Side-chain replacements in a nanobody against a bacterial nucleotidyltransferase domain

The surface that the binder covers is built from helices, strands and loops, and mixes hydrophobic side chains with charged ones. It belongs to the target, a bacterial nucleotidyltransferase domain-containing protein, and the binder is a nanobody. All structures and binding changes described here are computed, and none is measured in the laboratory.

The target sequence is: MAIEEAAIENEVRRVFLDRAEALRGHRILMFGSRVSGTAGPLSDFDIGVDGAEPLDLGLFYEIEEALEQLPTLHRLDWVDLNRASRKVAESARREGRVLYEA

The starting binder is: QVQLVESGGGSVQAGGSLRLSCAASGRTFSIILAAWFRQAPGKERENVAVIDLYTGDTYYAESVKGRFTISRDNAKNTVYLQMNSLKPEDTAVYYCAALDGGLSSSTRLRNLQYWGQGTQVTVSS

Structure prediction before any mutation:
Amino acid sequence: MAIEEAAIENEVRRVFLDRAEALRGHRILMFGSRVSGTAGPLSDFDIGVDGAEPLDLGLFYEIEEALEQLPTLHRLDWVDLNRASRKVAESARREGRVLYEA
Amino acid sequence: QVQLVESGGGSVQAGGSLRLSCAASGRTFSIILAAWFRQAPGKERENVAVIDLYTGDTYYAESVKGRFTISRDNAKNTVYLQMNSLKPEDTAVYYCAALDGGLSSSTRLRNLQYWGQGTQVTVSS
Repeated sequence: MAIEEAAIENEVRRVFLDRAEALRGHRILMFGSRVSGTAGPLSDFDIGVDGAEPLDLGLFYEIEEALEQLPTLHRLDWVDLNRASRKVAESARREGRVLYEA
Repeated sequence: QVQLVESGGGSVQAGGSLRLSCAASGRTFSIILAAWFRQAPGKERENVAVIDLYTGDTYYAESVKGRFTISRDNAKNTVYLQMNSLKPEDTAVYYCAALDGGLSSSTRLRNLQYWGQGTQVTVSS
């Protein structure tokens, strides 16, 4: 993992750490090309939230805004796995790496 | 495929009320979120309200909290936006949008898959 990628991941992890209480019962996965090893320098960071139920809509979109404010040029895709397509959710759950768990 | 048609827009004096409707047709059974957005001249399109059609959870932009209510009638495949205590700054084209859970690889509001053509709301002083 490149030093730049690790720095981006640490900034992303901080967004969730700041909201640990609200995220209780959920975990944050990184998935897609950056986990499968097919990412290029311009590839997105695919980030998903998973739990027994989808996140409260307010919290989900608050986190979306926080991620958009991070000082990076990379696109951060933020998705609730309980609201995504079955294909995306199953792939992320099976192959994703846990970035944060409250 | 899903088609969304808004209705209920028009002109009203400040302090008045309007109710917008968004009727969905086509393969609507997999729609899991519906949302209202608005765009005023010269401004970026902004989210106004969201409803999770499964759980009933709602989300409102701060500028409309307490004045607007998003609701649904699943039997009619219709989502509503009740707009009370309208202000001139609510003047905009209002759009209905929806998320298809079967097709989505993103749940971000600005990447919703289906959009209506919009309905004009004008609030005069």

Residues are numbered sequentially along each chain, without an antibody numbering scheme, and belong to the binder unless assigned to the target. Each trial modifies the baseline, meaning the best design so far, which changes only when a variant improves on it.

The first trial is L103Y+T107Y, both in CDR3. L103 has no stable contact, while T107 hydrogen-bonds to target Y61 and the target D80 backbone and rests against target R83. In this binder, the pair reduces predicted binding. Y107 loses the D80 bond, and I32 and L33 lose contact with target R83, although D57 gains a salt bridge to it. The ring may be too bulky for the threonine's site.

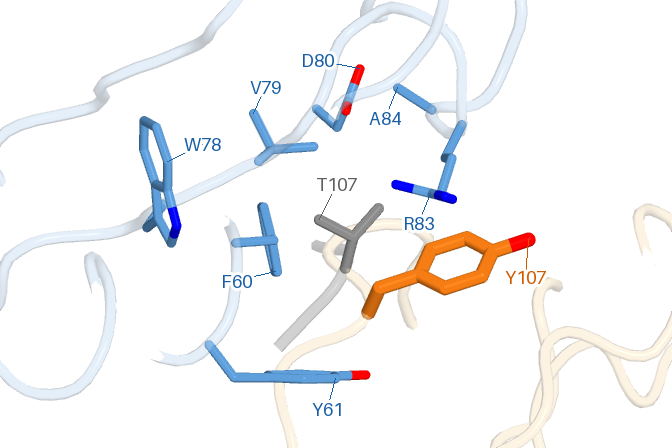
T107Y near target Y61, D80 and R83, with the old side chain gray, the new one orange and target residues blue. Throughout, dashed lines are the polar contacts of just the one model drawn; the text goes by what most predictions agree on, which may be fewer bonds.

The second trial is L33D+G101H. L33, in CDR1, lies against target R83, and G101, in CDR3, shares a backbone hydrogen bond with target S85. The variant is likely a much poorer binder than the baseline. No reliable pose emerges. An aspartate near an arginine looks attractive, but it removes a hydrophobic contact, and the histidine may also contribute.

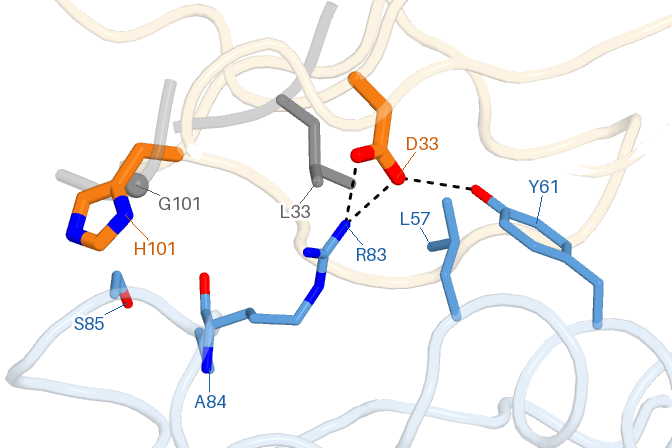
L33D+G101H near target R83, A84 and S85.

L103W+T107R follows, replacing the leucine without stable contacts and the threonine that meets target Y61, D80 and R83. Its predicted effect on binding is strongly unfavorable. The binder has no dependable placement, so the cause is uncertain, but a long cation could crowd this site and repel target R83.

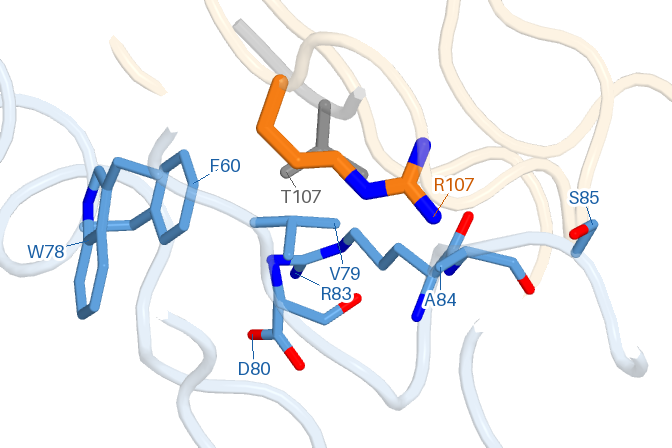
T107R, laid onto the earlier pose, near target W78, D80 and R83.

G101L+L103D alters the glycine bonded to the target S85 backbone, together with the same leucine. With these present, the binder's hold is expected to stay about the same. L101 trades the hydrogen bond for contact with target A84, perhaps an even exchange, and D103 finds no steady partner.

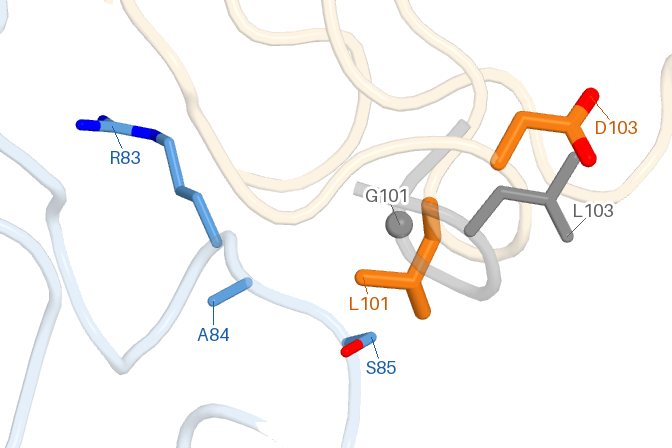
G101L+L103D near target R83, A84 and S85.

The trial of D52Y+D57L concerns CDR2. D52 forms a salt bridge with target R83, while D57 touches target L57, hydrogen-bonds to its backbone and sits near the like charge of target D56. When both are replaced, the modelled complex is far weaker. No pose can be trusted. Losing the salt bridge and hydrogen bond plausibly outweighs any relief of repulsion.

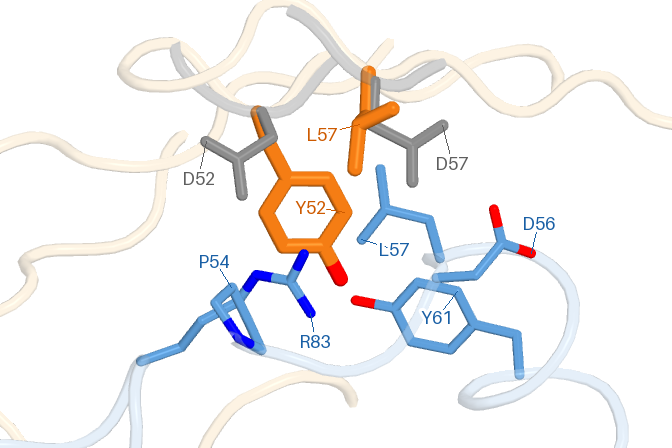
D52Y+D57L, laid onto the earlier pose, near target D56, L57 and R83.

D52S+L109F changes the salt-bridge partner of target R83 and the CDR3 leucine lying against target Y61. These replacements sharply reduce predicted binding. Again the pose is unresolved. Serine cannot supply the lost charge, although the larger F109 could also be responsible.

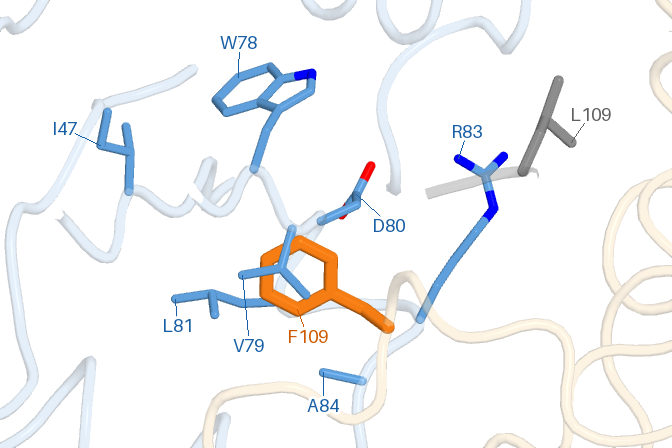
L109F, laid onto the earlier pose, near target W78, V79, D80 and R83.

In L103N+R110L, the leucine has no lasting contact, whereas R110, in CDR3, leans on target E68 and forms a salt bridge with it. The variant is likely on par with the baseline as a binder. N103 only grazes target S85 and L110 has no steady partner, suggesting that this salt bridge is dispensable in the starting design.

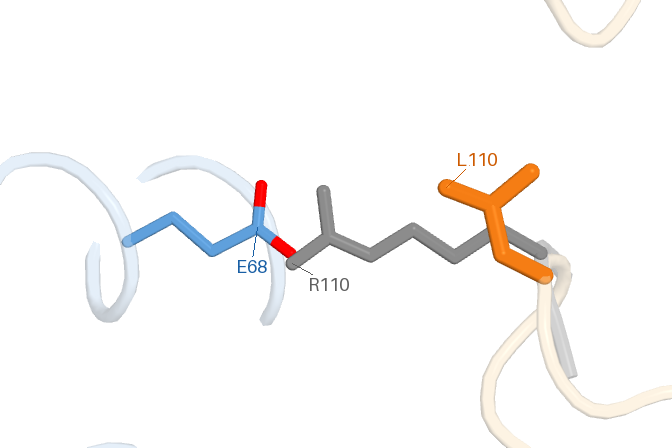
R110L near target E68.

G101S+S105D replaces the glycine bonded to target S85 and a CDR3 serine that brushes target V79 and V88. The predicted effect on binding is essentially null. S101 only skims target R83 to S85, D105 has no stable contact, and Y59 loses its contact with target L57. These small losses appear to cost little.

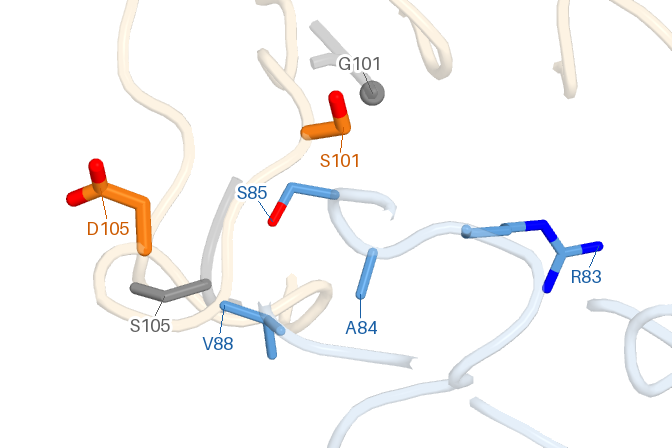
G101S+S105D near target R83, A84, S85 and V88.

G102T+L103F involves a glycine in faint contact with target S85 and its neighbor, which has no steady contact. With both in place, the binder's predicted hold is about unchanged. Neither new residue engages further. T107 loses its contacts with target D80 and R83, and R108 its contact with target E64, and the contacts do not explain why this is tolerated.

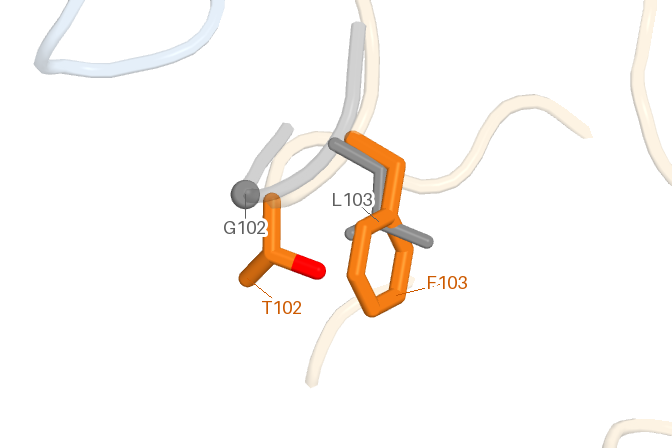
G102T+L103F, with no target residue close enough to be drawn.

D52N+D57E changes the aspartates that bind target R83 and the target L57 backbone. When it is introduced, the computed complex is far weaker. No credible pose remains, despite the conservative chemistry. All three variants lacking D52 share this fate, which suggests that its charge matters, although each carries a second replacement.

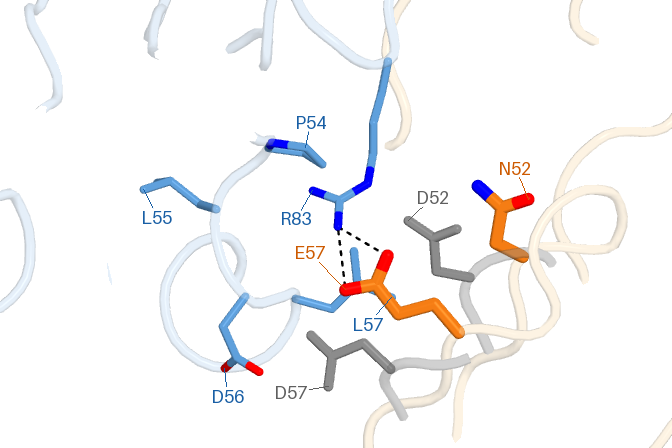
D52N+D57E near target D56, L57 and R83.

The next trial is G101S+R108G. G101 bonds to the target S85 backbone. R108, in CDR3, forms salt bridges with target E68 and D77, touches target E64, bonds to the target L76 backbone and lies near the like charge of target R75. The pair boosts predicted binding and becomes the baseline. S101 keeps the backbone bond, and G108 lightly touches target F60, Y61, E64 and W78. S106 and T107 now hydrogen-bond to the target W78 backbone, and L109 to target E64, while backbone bonds from S104 to target S85 and T107 to target Y61 disappear. Removing the arginine probably lets CDR3 settle against the target strand, though neither replacement is tested alone.

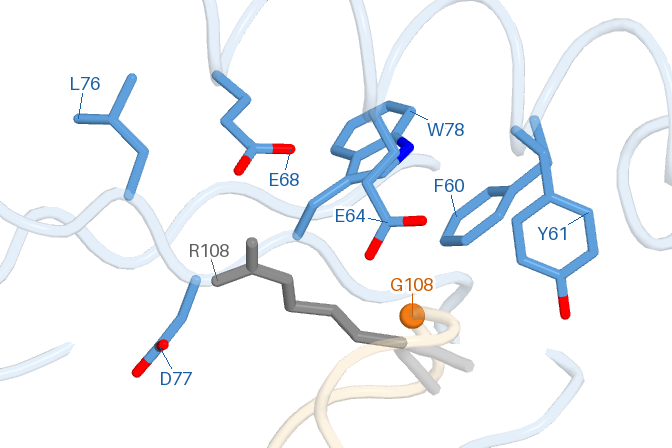
R108G near target F60, Y61, E64, E68, D77 and W78.

I32W+S101L replaces a CDR1 isoleucine resting on target R83 and the serine bonded to target S85. This is likely a far poorer binder than the baseline. Both new residues press on target R83, L101 touches target A84 but loses the backbone bond, and T107 gains contact with target F60. Since L101 is tolerated in the earlier background, the tryptophan, or the combined bulk, is the likelier cause.

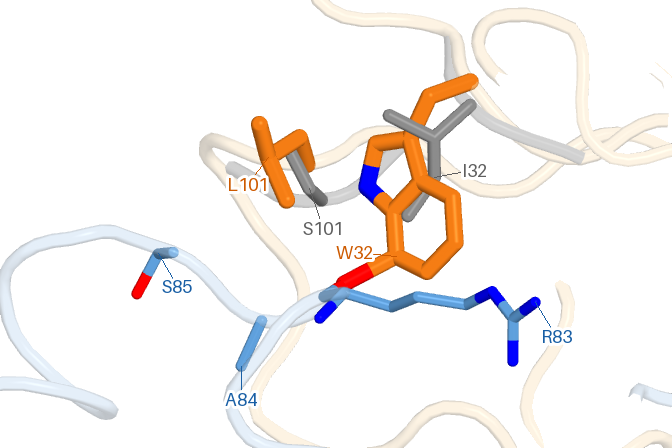
I32W+S101L near target R83, A84 and S85.

In L109P+R110N, the leucine lies against target Y61 and bonds through its backbone to target E64, and the arginine pairs with target E68. The effect on predicted binding is unfavorable. The new residues hardly reach target E64 and E68, the pose shifts, and S106 loses its bond to target W78. Proline has no amide hydrogen to donate, which may account for part of the loss.

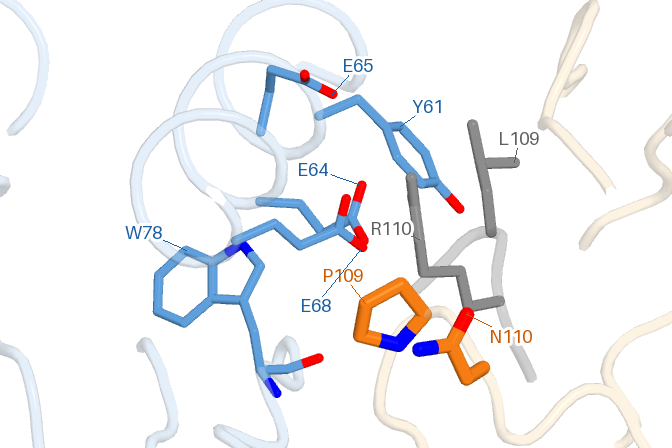
L109P+R110N near target Y61, E64 and E68.

Y59W+R110T changes a CDR2 tyrosine lying on target G58 and Y61, and the arginine paired with target E68. With these present, the binder's hold is predicted to loosen. W59 keeps the same partners, while T110 touches target E64 and makes no salt bridge. Because R110L is tolerated earlier, the larger ring may be responsible, or the charge may matter more in this baseline.

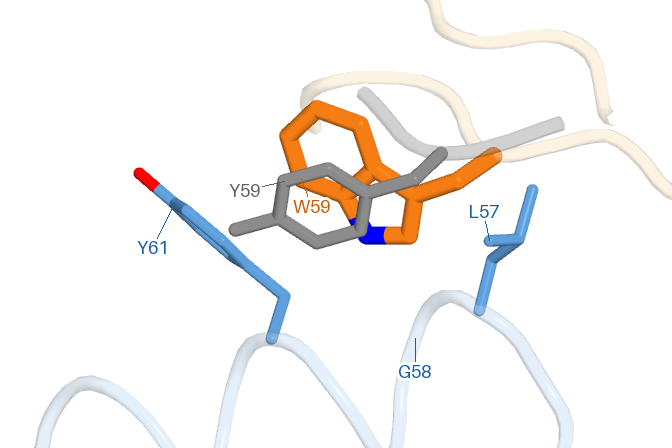
Y59W near target L57, G58 and Y61.

I32V+S105V replaces the isoleucine on target R83 and a serine that only brushes target D77 and V79. When it is introduced, the modelled complex is tighter, and both valines are carried forward. V32 largely withdraws from target R83, V105 nestles against target F31 and V88, and the R110 backbone gains a bond to target E64. Valine plausibly covers a hydrophobic patch that neither serine nor aspartate engages, although V32 may contribute.

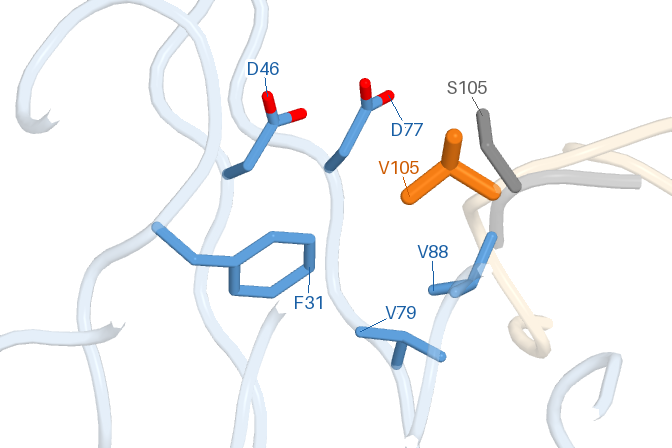
S105V near target F31, V79 and V88.

In S106I+N111Y, both in CDR3, the serine hydrogen-bonds to the target W78 backbone and the asparagine grazes target R75. The pair greatly reduces predicted binding. I106 contacts target D77 and Y111 contacts target R75, but S106's bond is gone, as are T107's backbone bond to target W78 and R110's salt bridge to target E65. The added bulk seems to disrupt pairing with the strand.

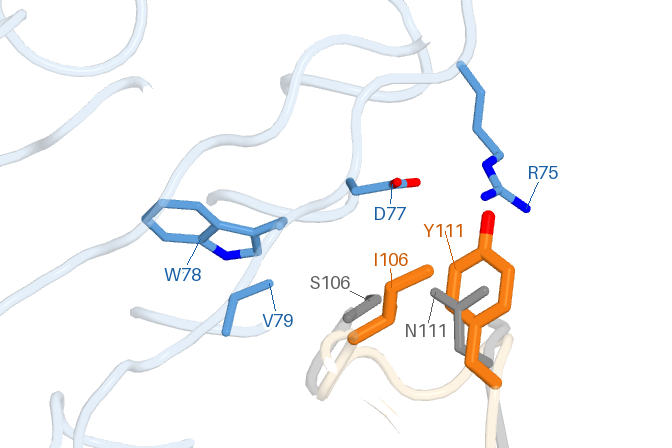
S106I+N111Y near target R75, D77 and W78.

T107Y+L109K alters two well-connected residues. T107 bonds to the backbones of target W78 and D80 and touches target V79 and R83, while L109 meets target Y61 and E64. The variant is likely a much poorer binder than the baseline. The pose shifts, both new residues make only glancing contacts around target D77, and V105 leaves target F31. Every variant with a large residue at 107 fares worse, consistent with a cramped site, though the lysine may share the blame.

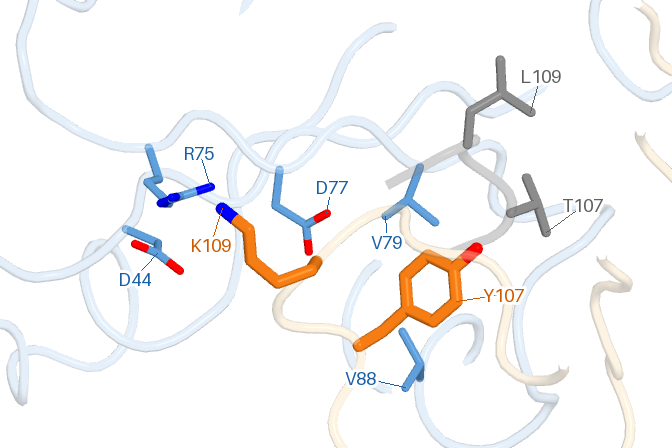
T107Y+L109K, with the old binder laid onto the new pose, near target R75, D77 and V79.

T58S+R110K replaces a CDR2 threonine that skims target L57, and the arginine that pairs with target E65 and E68 and bonds through its backbone to target E64. Its predicted effect on binding is negligible. S58 remains peripheral and K110 preserves these interactions, so either cation seems to suit this acidic helix.

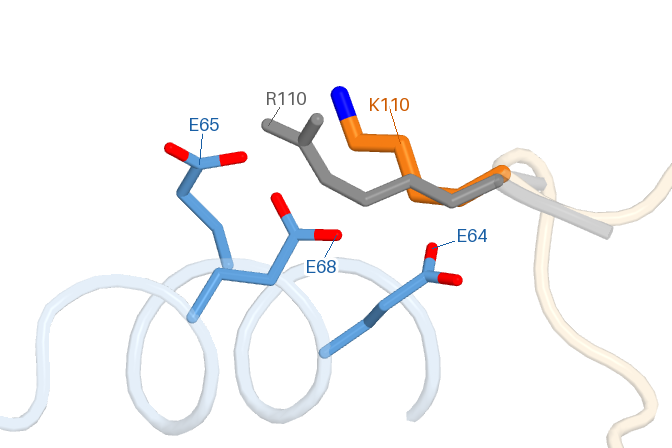
R110K near target E64, E65 and E68.

L33I+Q113N changes the leucine against target R83 and a CDR3 glutamine with no stable contact. With both present, the binder's hold is expected to tighten, and the variant becomes the baseline. I33 still meets target R83, N113 has no steady partner, and S106 gains a hydrogen bond to target D77. Any benefit appears indirect, and the contacts do not reveal which replacement supplies it.

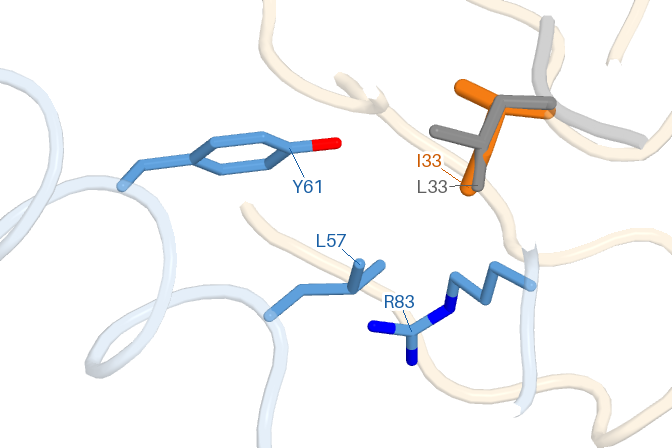
L33I near target L57, Y61 and R83.

The best design overall carries I32V+L33I+G101S+S105V+R108G+Q113N. It has a confidently modelled interface and is predicted to bind far better than the starting nanobody.

Its sequence is: QVQLVESGGGSVQAGGSLRLSCAASGRTFSIVIAAWFRQAPGKERENVAVIDLYTGDTYYAESVKGRFTISRDNAKNTVYLQMNSLKPEDTAVYYCAALDSGLSVSTGLRNLNYWGQGTQVTVSS

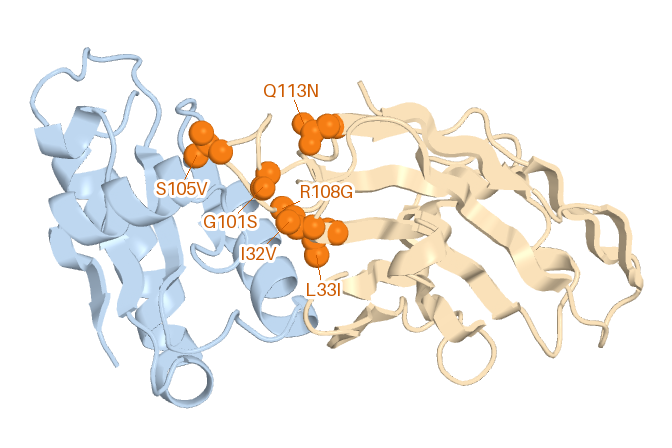
The final complex, with the target pale blue, the binder pale orange and side chains that differ from the start as orange spheres.

The predictions favor a binder that surrounds target R83 with an aspartate at 52 and moderately sized aliphatic residues at 32 and 33, while V50, D57 and Y59 cover the target helix around L57 and Y61. In CDR3 they favor a small hydrophobic residue at 105 for target F31 and V88, small hydroxyl residues at 106 and 107 for the target strand from D77 to D80, and glycine at 108. Leucine at 109 suits target Y61, and arginine or lysine at 110 suits target E65 and E68, while position 103 appears permissive.

They disfavor removing the charge at 52, placing bulky residues at 32, 59, 106 or 107, and putting aspartate at 33 or proline at 109. Since every trial pairs two replacements, each of these preferences remains an inference. On this surface, a close fit of the CDR3 backbone to the target strand appears to be worth more than additional bulk or salt bridges.